The target is a pyrin domain-containing protein from Durocryptodira, possibly a single domain of it.

Target sequence: MEKTVTDLLLETLEELGKDDLKRFKWKLKEIKVENQYNNIPWGKLETARPVDVAKELLNYYGEHYRVEVTIQVLRSIHRRDLTDRLTKATQAGKGVTKFFPHT

Starting nanobody, numbered sequentially along the chain: DVQLVESGGGLVHPGGSLRLSCAASGRTFGINTMGWFRQAPGKDREFVAAISRSFDITYYADSVQGRFTISRDNDKNSVYLQMNSLKPEDTAVYYCAALVKTNPNNPNSYFTYWGRGTQVTVSS

Computed backbone of the complex, before any changes:
Amino acid sequence: MEKTVTDLLLETLEELGKDDLKRFKWKLKEIKVENQYNNIPWGKLETARPVDVAKELLNYYGEHYRVEVTIQVLRSIHRRDLTDRLTKATQAGKGVTKFFPHT
Amino acid sequence: DVQLVESGGGLVHPGGSLRLSCAASGRTFGINTMGWFRQAPGKDREFVAAISRSFDITYYADSVQGRFTISRDNDKNSVYLQMNSLKPEDTAVYYCAALVKTNPNNPNSYFTYWGRGTQVTVSS
Repeated sequence: MEKTVTDLLLETLEELGKDDLKRFKWKLKEIKVENQYNNIPWGKLETARPVDVAKELLNYYGEHYRVEVTIQVLRSIHRRDLTDRLTKATQAGKGVTKFFPHT
Repeated sequence: DVQLVESGGGLVHPGGSLRLSCAASGRTFGINTMGWFRQAPGKDREFVAAISRSFDITYYADSVQGRFTISRDNDKNSVYLQMNSLKPEDTAVYYCAALVKTNPNNPNSYFTYWGRGTQVTVSS
């Protein structure tokens, strides 16, 4: 069974250690997003586990934008290993191409 | 509605280069990711490259990785595809595509707009 985008994001978040998860959540709270989106408030992130963070990413940013936001936050905490993996996984699994269906 | 107009296609010898452009007009404020697809005669349309509006995240098909470079100019709502080291296998109609968010109350409400395409022919 193929991994979903949600599965990939959750696996990525679970690889963060305690300190990196704290940094991730803080950067996620303050990241500058497109005007049509709202930032996730700190109250939803402060005690969030990786699964909760993945849920809030979906709720606030939807199926597509949550990936972009996650990649950027990982860049800002200097986890390029995870950004490279996530970018390749979403491209390899046709994640980006699912949003450009054949016409 | 969003309208996409491609340009820069043409005939080039193997090993040559071309630069494709795609300009978006209309209700462009909702444009998120833009990209390029291509379709050769008798084949399905295939993904080539895409670039996100936010954060400049780029994506490439394996067949073009290292040879093609996608970039964008948000002020002009334009995306560009620099194609180097062209091969006969790159011959196709290249289509610009834009992913546009259609409903601010639904983060999954997207629609895909396509351009009319520009022909790229790589031949001796």

All structures and outcomes here come from computational predictions, and none has been measured in an experiment.

## Design 1: I57V

What happens when I57, in the nanobody's CDR2, is shortened to valine?

Result: I57V is predicted to weaken binding. Isoleucine rests against E68 and I71 on a target helix, and valine reaches the same residues, so the contacts alone don't explain the drop. With one carbon fewer, valine may simply fill the space less snugly. The starting nanobody remains the best design so far.

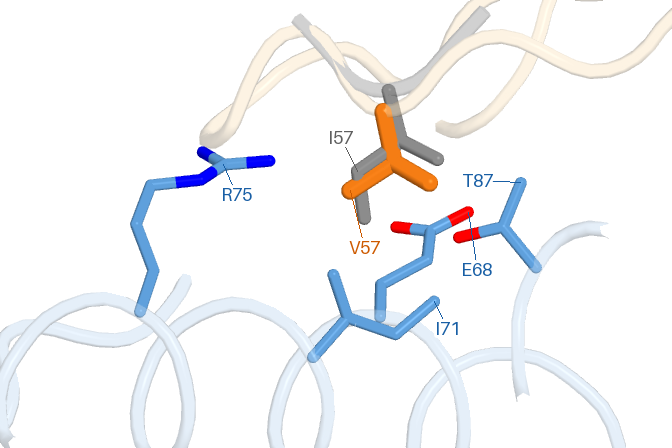
I57V near target E68, I71, R75 and T87, with the old side chain in gray, the new one in orange and the target's residues in blue. Throughout, dashed lines are the polar contacts of just the one model drawn; some don't hold up in repeat predictions, and the text doesn't count them.

## Design 2: S52I

How does isoleucine fare in place of the small serine at CDR2 position 52?

Result: Predicted binding is much weaker, and S52I is dropped. The serine lies against target E68, whereas the mutant cannot be placed on the target with confidence. A plausible reason is that a bulky, branched side chain has no room beside that glutamate.

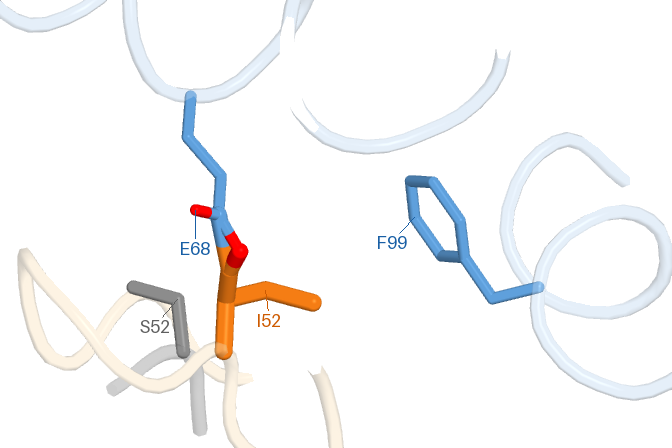
S52I, shown with target E68 and F99.

## Design 3: F55M, L99Y and Y110T

What comes of combining F55M in CDR2 with L99Y and Y110T in CDR3?

Result: The combination is predicted to weaken binding sharply and is set aside. In the starting design, F55 nestles among target I31, Y65, E68, V69 and Q72. The nanobody's L99 touches target H64, F99 and F100, while its Y110 hydrogen-bonds to target Y37 and leans on H64. The mutations remove two aromatic rings and add one elsewhere, and no reliable binding arrangement emerges. Any of them could be responsible.

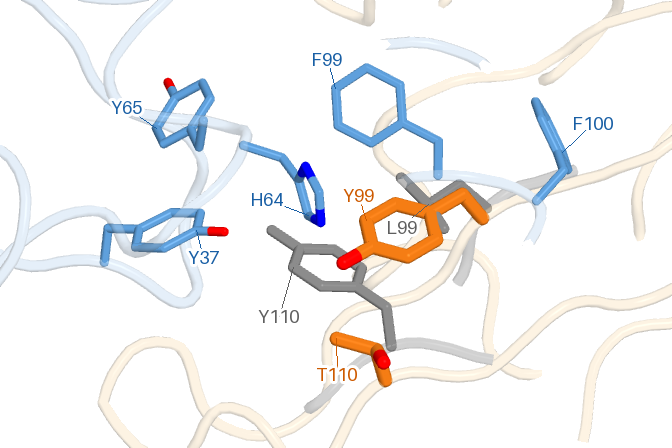
L99Y and Y110T, shown with target Y37, H64, Y65, F99 and F100.

## Design 4: F29Y, L99V and T112N

What if CDR1 takes F29Y while CDR3 takes L99V and T112N?

Result: Binding is predicted to weaken, so none is kept. Nanobody position 29 makes no consistent target contact with either ring. The shorter V99 still touches target F99 and F100 but no longer reaches H64. N112 stays against target P101, losing the threonine's contact with F100 and its hydrogen bond to the backbone of target F99. The CDR3 losses are the likelier cause, though their shares cannot be separated.

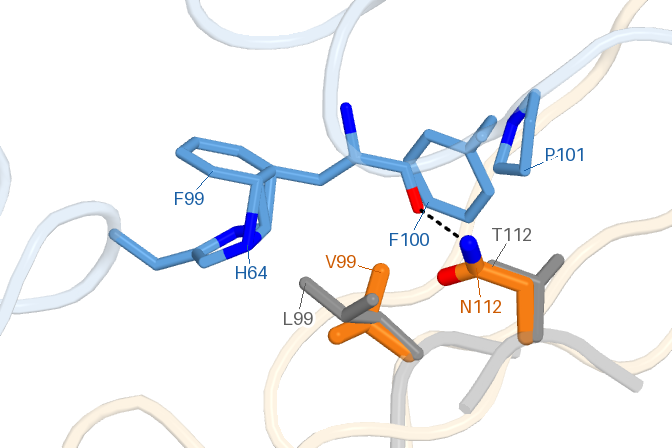
T112N and L99V, shown with target H64, F99, F100 and P101.

## Design 5: F55E, Y110F and T112Q

How does the nanobody respond to F55E in CDR2, together with Y110F and T112Q in CDR3?

Result: A large loss of binding is predicted, and the starting design stays. The model finds no dependable placement for this variant. F55E would put a negative charge in a largely nonpolar site next to target E68. Y110F removes the hydroxyl that can bond to target Y37, and T112Q lengthens a residue that sits against target F100 and P101. Each is a reasonable suspect, but none is tested alone here.

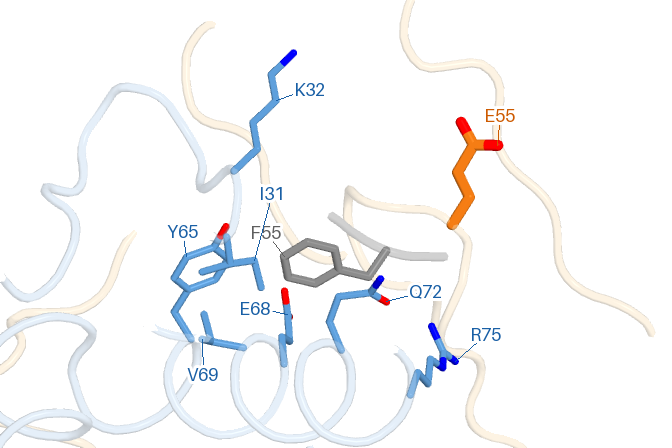
F55E laid onto the earlier design's pose, with target I31, K32, Y65, E68, V69, Q72 and R75.

## Design 6: P107Y

What does a tyrosine do in place of P107 in CDR3?

Result: P107Y weakens predicted binding and is discarded. The proline fits against target Y61 and G62, but the tyrosine only grazes E63, H64 and K98, and the whole nanobody shifts. Its Y110 and F111 pick up contacts with target P101 and F99, respectively, while its T33 loses hydrogen bonds to target H64 and E68 and contact with F100. Proline's compact, rigid ring may help hold the loop in a shape that suits this surface.

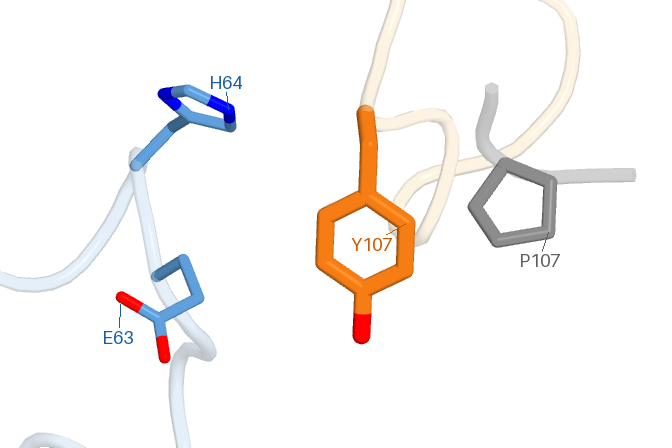
P107Y with the old binder laid onto the new pose, showing target E63 and H64.

## Design 7: F29Y

What is the effect of the CDR1 mutation F29Y by itself?

Result: Predicted binding is essentially unchanged, and the mutation is not carried forward. Neither phenylalanine nor tyrosine engages the target steadily, so the added hydroxyl has no evident partner there. This supports the inference that the decline in design 4 comes from its CDR3 mutations.

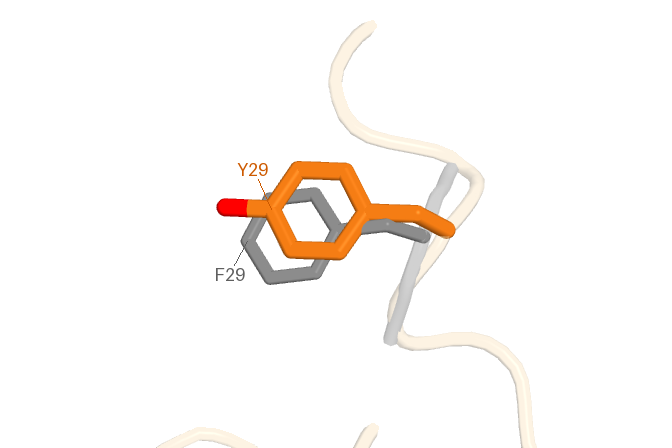
F29Y, with no target residue close enough to be drawn.

## Design 8: S54A

What happens when S54 in CDR2 loses its hydroxyl and becomes alanine?

Result: The mutation is predicted to weaken binding, so the serine stays. S54 hydrogen-bonds to target E34 and Y65. Alanine touches E34 and bonds to it through its own backbone, but lets go of Y65. Farther away, nanobody Y59 loses target T87, and nanobody Y60 loses its backbone hydrogen bond to target Q91. The hydroxyl probably helps to seat CDR2.

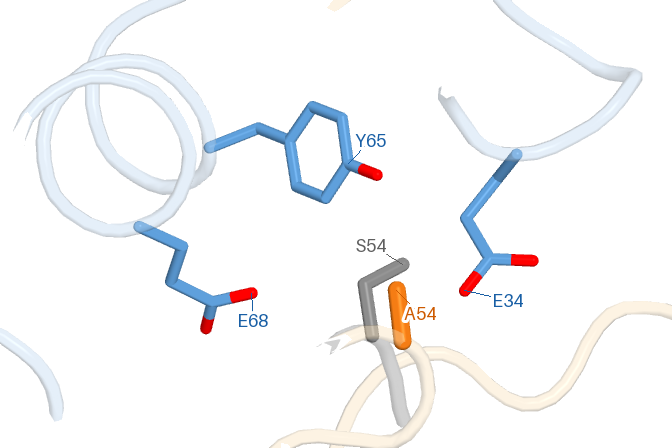
S54A, shown with target E34, Y65 and E68.

## Design 9: T33R

How does a long, positively charged arginine compare with T33 in CDR1?

Result: T33R is predicted to strengthen binding and gives the best design so far. The threonine hydrogen-bonds to target H64 and E68 and touches F100. Arginine gives up the H64 bond but forms a salt bridge with E68, bonds to the backbone of target F99, and lies along both F99 and F100. It seems well suited to a spot that offers an acid to its charged tip and aromatic rings to its long stem.

Nearby contacts rearrange too. Nanobody Y59, for example, gains a hydrogen bond to target E68 and loses contact with V96.

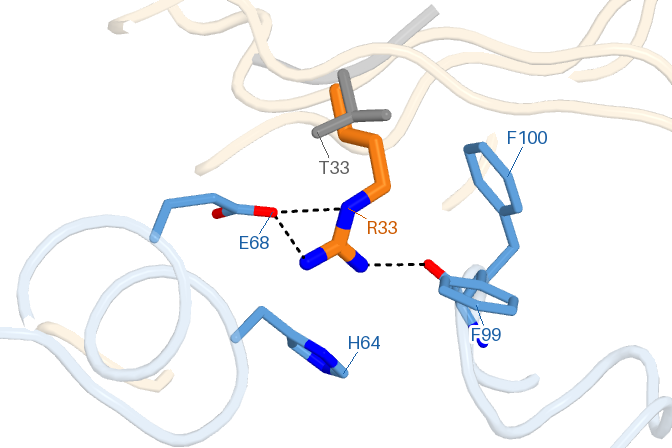
T33R, shown with target H64, E68, F99 and F100.

## Design 10: T112P

With R33 in place, what does proline do at CDR3 position 112?

Result: Predicted binding falls steeply, and T112P is left out. In the best design so far, T112 touches target F100 and T103 and hydrogen-bonds to the backbone of P101. Proline keeps only a contact with P101, and nanobody R33 loses its bond to the backbone of target F99. With neither a hydroxyl nor a backbone NH, proline cannot donate a hydrogen bond, and its rigidity may also distort the loop.

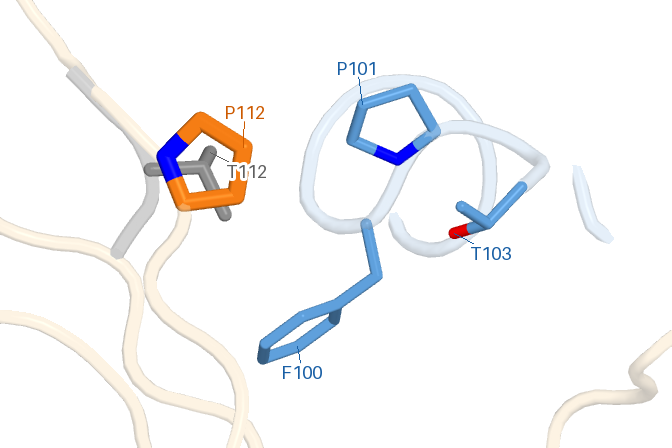
T112P, shown with target F100, P101 and T103.

## Design 11: N32L

What if N32 in CDR1 becomes leucine, a nonpolar residue of similar size?

Result: Stronger binding is predicted, and N32L joins T33R in the best design so far. The asparagine hydrogen-bonds to target Y37. Leucine instead presses against Y37 and E34. Covering a tyrosine ring and the carbon portion of a glutamate may be worth more here than a polar bond that water can also supply.

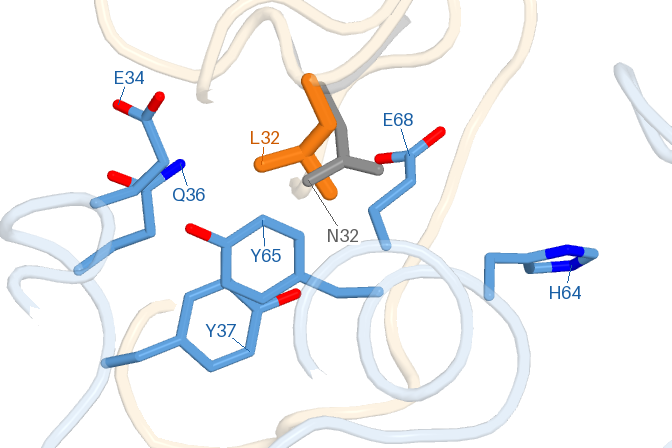
N32L, shown with target E34, Q36, Y37, H64, Y65 and E68.

## Design 12: S52H

How does histidine fare at CDR2 position 52?

Result: S52H is predicted to weaken binding greatly and is not kept. Histidine retains the serine's contact with target E68 and adds Y65, and new hydrogen bonds appear elsewhere. However, nanobody R53 loses its salt bridge to target E34, S54 its bond to target Y65, and R33 its packing against target F99. Taken with S52I, this suggests a tight spot where larger side chains, polar or not, displace their neighbors.

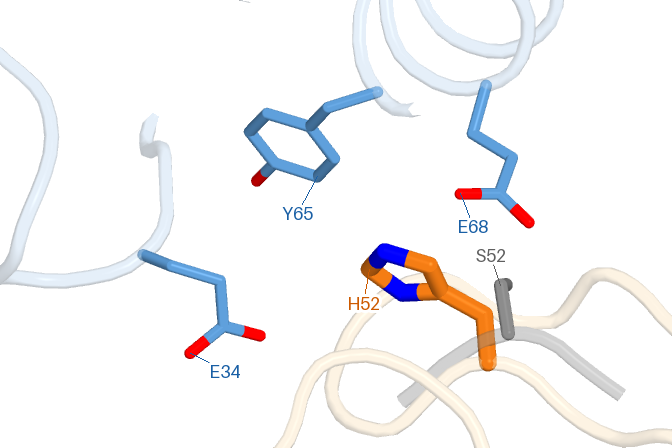
S52H, shown with target E34, Y65 and E68.

## Design 13: R33A, K101N and F111R

What follows from R33A in CDR1, combined with K101N and F111R in CDR3?

Result: Together they weaken predicted binding, and the best design so far stands. A33 still touches target F99, but loses the salt bridge to E68, the backbone hydrogen bond and the contact with F100. N101 exchanges the lysine's packing against target Q36 and Y37 for a hydrogen bond to Y37. Position 111 has no lasting contact before or after. Losing R33 is a likely cause given design 9, though it is not isolated here.

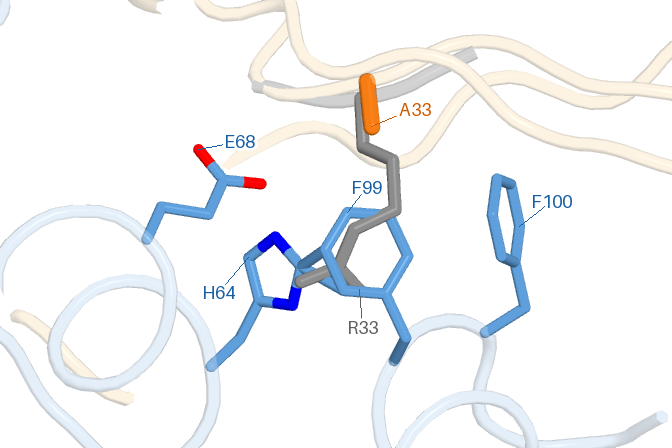
R33A, shown with target H64, E68, F99 and F100.

## Design 14: F55M

What does the CDR2 mutation F55M do on its own?

Result: Binding is predicted to be far weaker, so F55 stays. Methionine reaches the same target residues, I31, Y65, E68, V69 and Q72, but the backbone hydrogen bond to R75 disappears. So do the contacts of nanobody S52 with target E68 and Y59 with target T87, along with R53's salt bridge to target E34. A flat, rigid ring probably braces CDR2 better than a flexible chain. This fits designs 3 and 5, which also lack the ring.

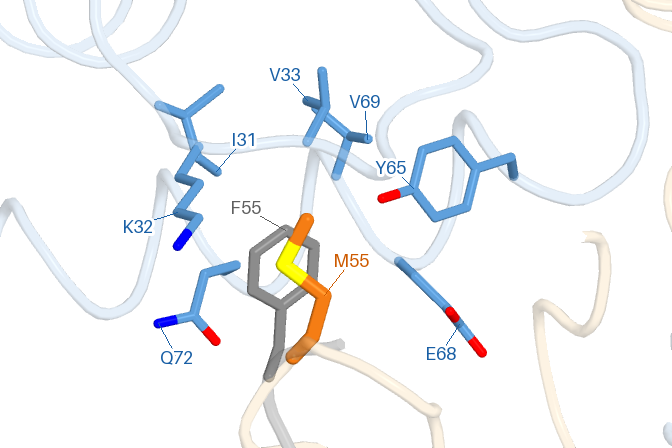
F55M, shown with target I31, K32, V33, Y65, E68, V69 and Q72.

## Design 15: A98Y

What happens when A98 in CDR3 grows into a tyrosine?

Result: A98Y leaves predicted binding about where it is and is not adopted. Both residues only brush target F100, so the larger ring adds little to the interface. Elsewhere, nanobody L32 gains contact with target Y65, while R53 loses packing against target E34.

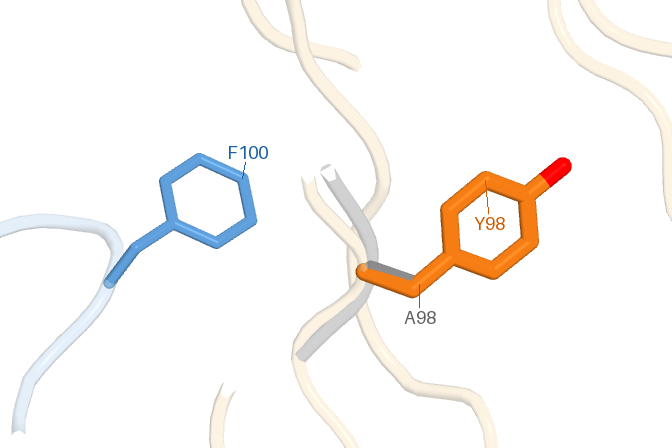
A98Y, shown with target F100.

## Design 16: R33W, S54R and L99R

How does the nanobody fare with R33W in CDR1, S54R in CDR2 and L99R in CDR3?

Result: The set is predicted to weaken binding severely and is dropped. No trustworthy complex is obtained, so only the old contacts offer clues. Tryptophan cannot reproduce R33's salt bridge to target E68. One arginine replaces the small serine bonded to target E34 and Y65, and the other brings charge to where leucine meets target H64, F100 and P101. Crowding or a buried charge could contribute, but no single mutation can be blamed.

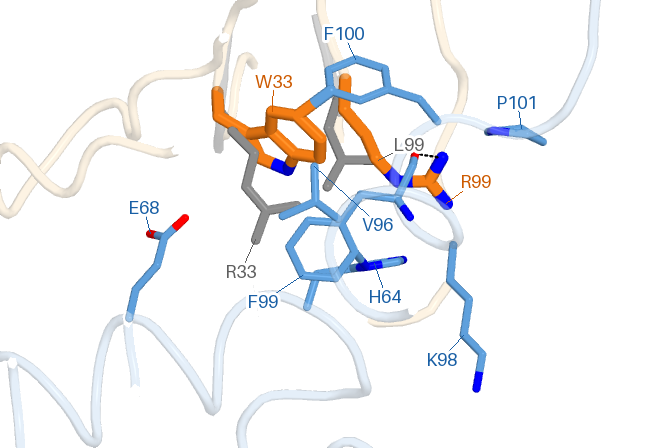
R33W and L99R, shown with target H64, E68, V96, K98, F99, F100 and P101.

## Design 17: G35L, Y59W and K101G

What comes of G35L in CDR1, Y59W in CDR2 and K101G in CDR3?

Result: These mutations are predicted to strengthen binding, and all are kept. G35 scarcely reaches target F100, whereas L35 settles against V96. W59 gives up the tyrosine's hydrogen bond to target E68 and its contacts with Q91 and F99. It lies against E68, T87 and A92 and hydrogen-bonds to T90. G101 loses the lysine's packing against target Q36 and Y37, just skimming Q36.

The nanobody also shifts. Its R33 leaves target F99 and F100 for A92 while keeping the E68 salt bridge, and its L32 gains target Y65. The larger nonpolar side chains may fit the target's loop around A92 and V96 better, but the gain can be credited only to the set.

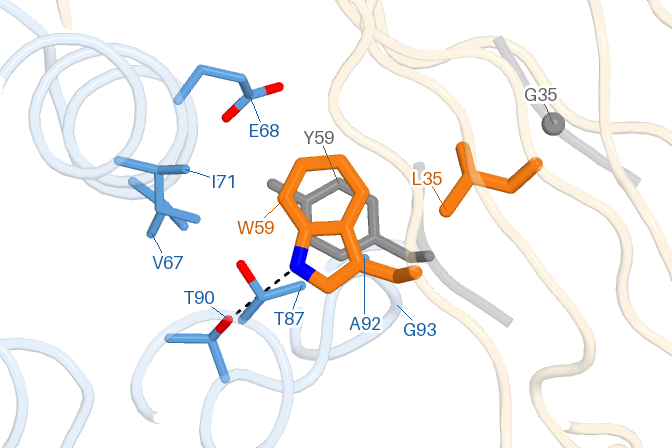
Y59W and G35L, shown with target V67, E68, I71, T87, T90, A92 and G93.

## What this target wants from a binder

The best design overall carries N32L, T33R, G35L, Y59W and K101G. It is predicted to bind much more strongly than the starting nanobody, and its interface is modelled with confidence.

Final sequence: DVQLVESGGGLVHPGGSLRLSCAASGRTFGILRMLWFRQAPGKDREFVAAISRSFDITWYADSVQGRFTISRDNDKNSVYLQMNSLKPEDTAVYYCAALVGTNPNNPNSYFTYWGRGTQVTVSS

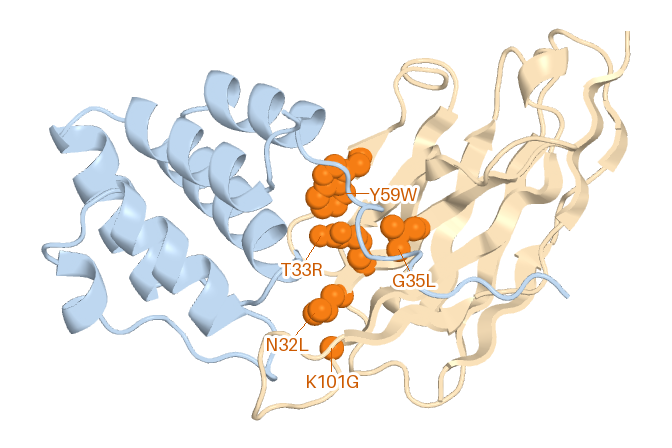
The final complex, with the target in pale blue, the nanobody in pale orange and the side chains that differ from the start as orange spheres.

The predictions favor a binder built around target E68 and its helix. In CDR1, that means arginine at position 33 to pair with E68, and leucine at 32 to cover target Y37 and E34. In CDR2, they favor a small residue at 52, serine at 54 to bond with target E34, phenylalanine at 55 against target I31 and Q72, and isoleucine over valine at 57.

In CDR3, proline at 107 beside target Y61 and threonine at 112, bonded to the target's backbone, are preferred to the replacements tried. The nanobody's L99 and Y110 both lie against target H64, though neither is tested alone. L35, W59 and G101 are favored as a group, with the first two meeting the target between T87 and V96.

The predictions argue against bulk at nanobody position 52, losing the hydroxyl at 54 or the ring at 55, tyrosine at 107 and proline at 112. Tyrosine at 29 or 98, where the nanobody has little or no contact with the target, brings no predicted benefit.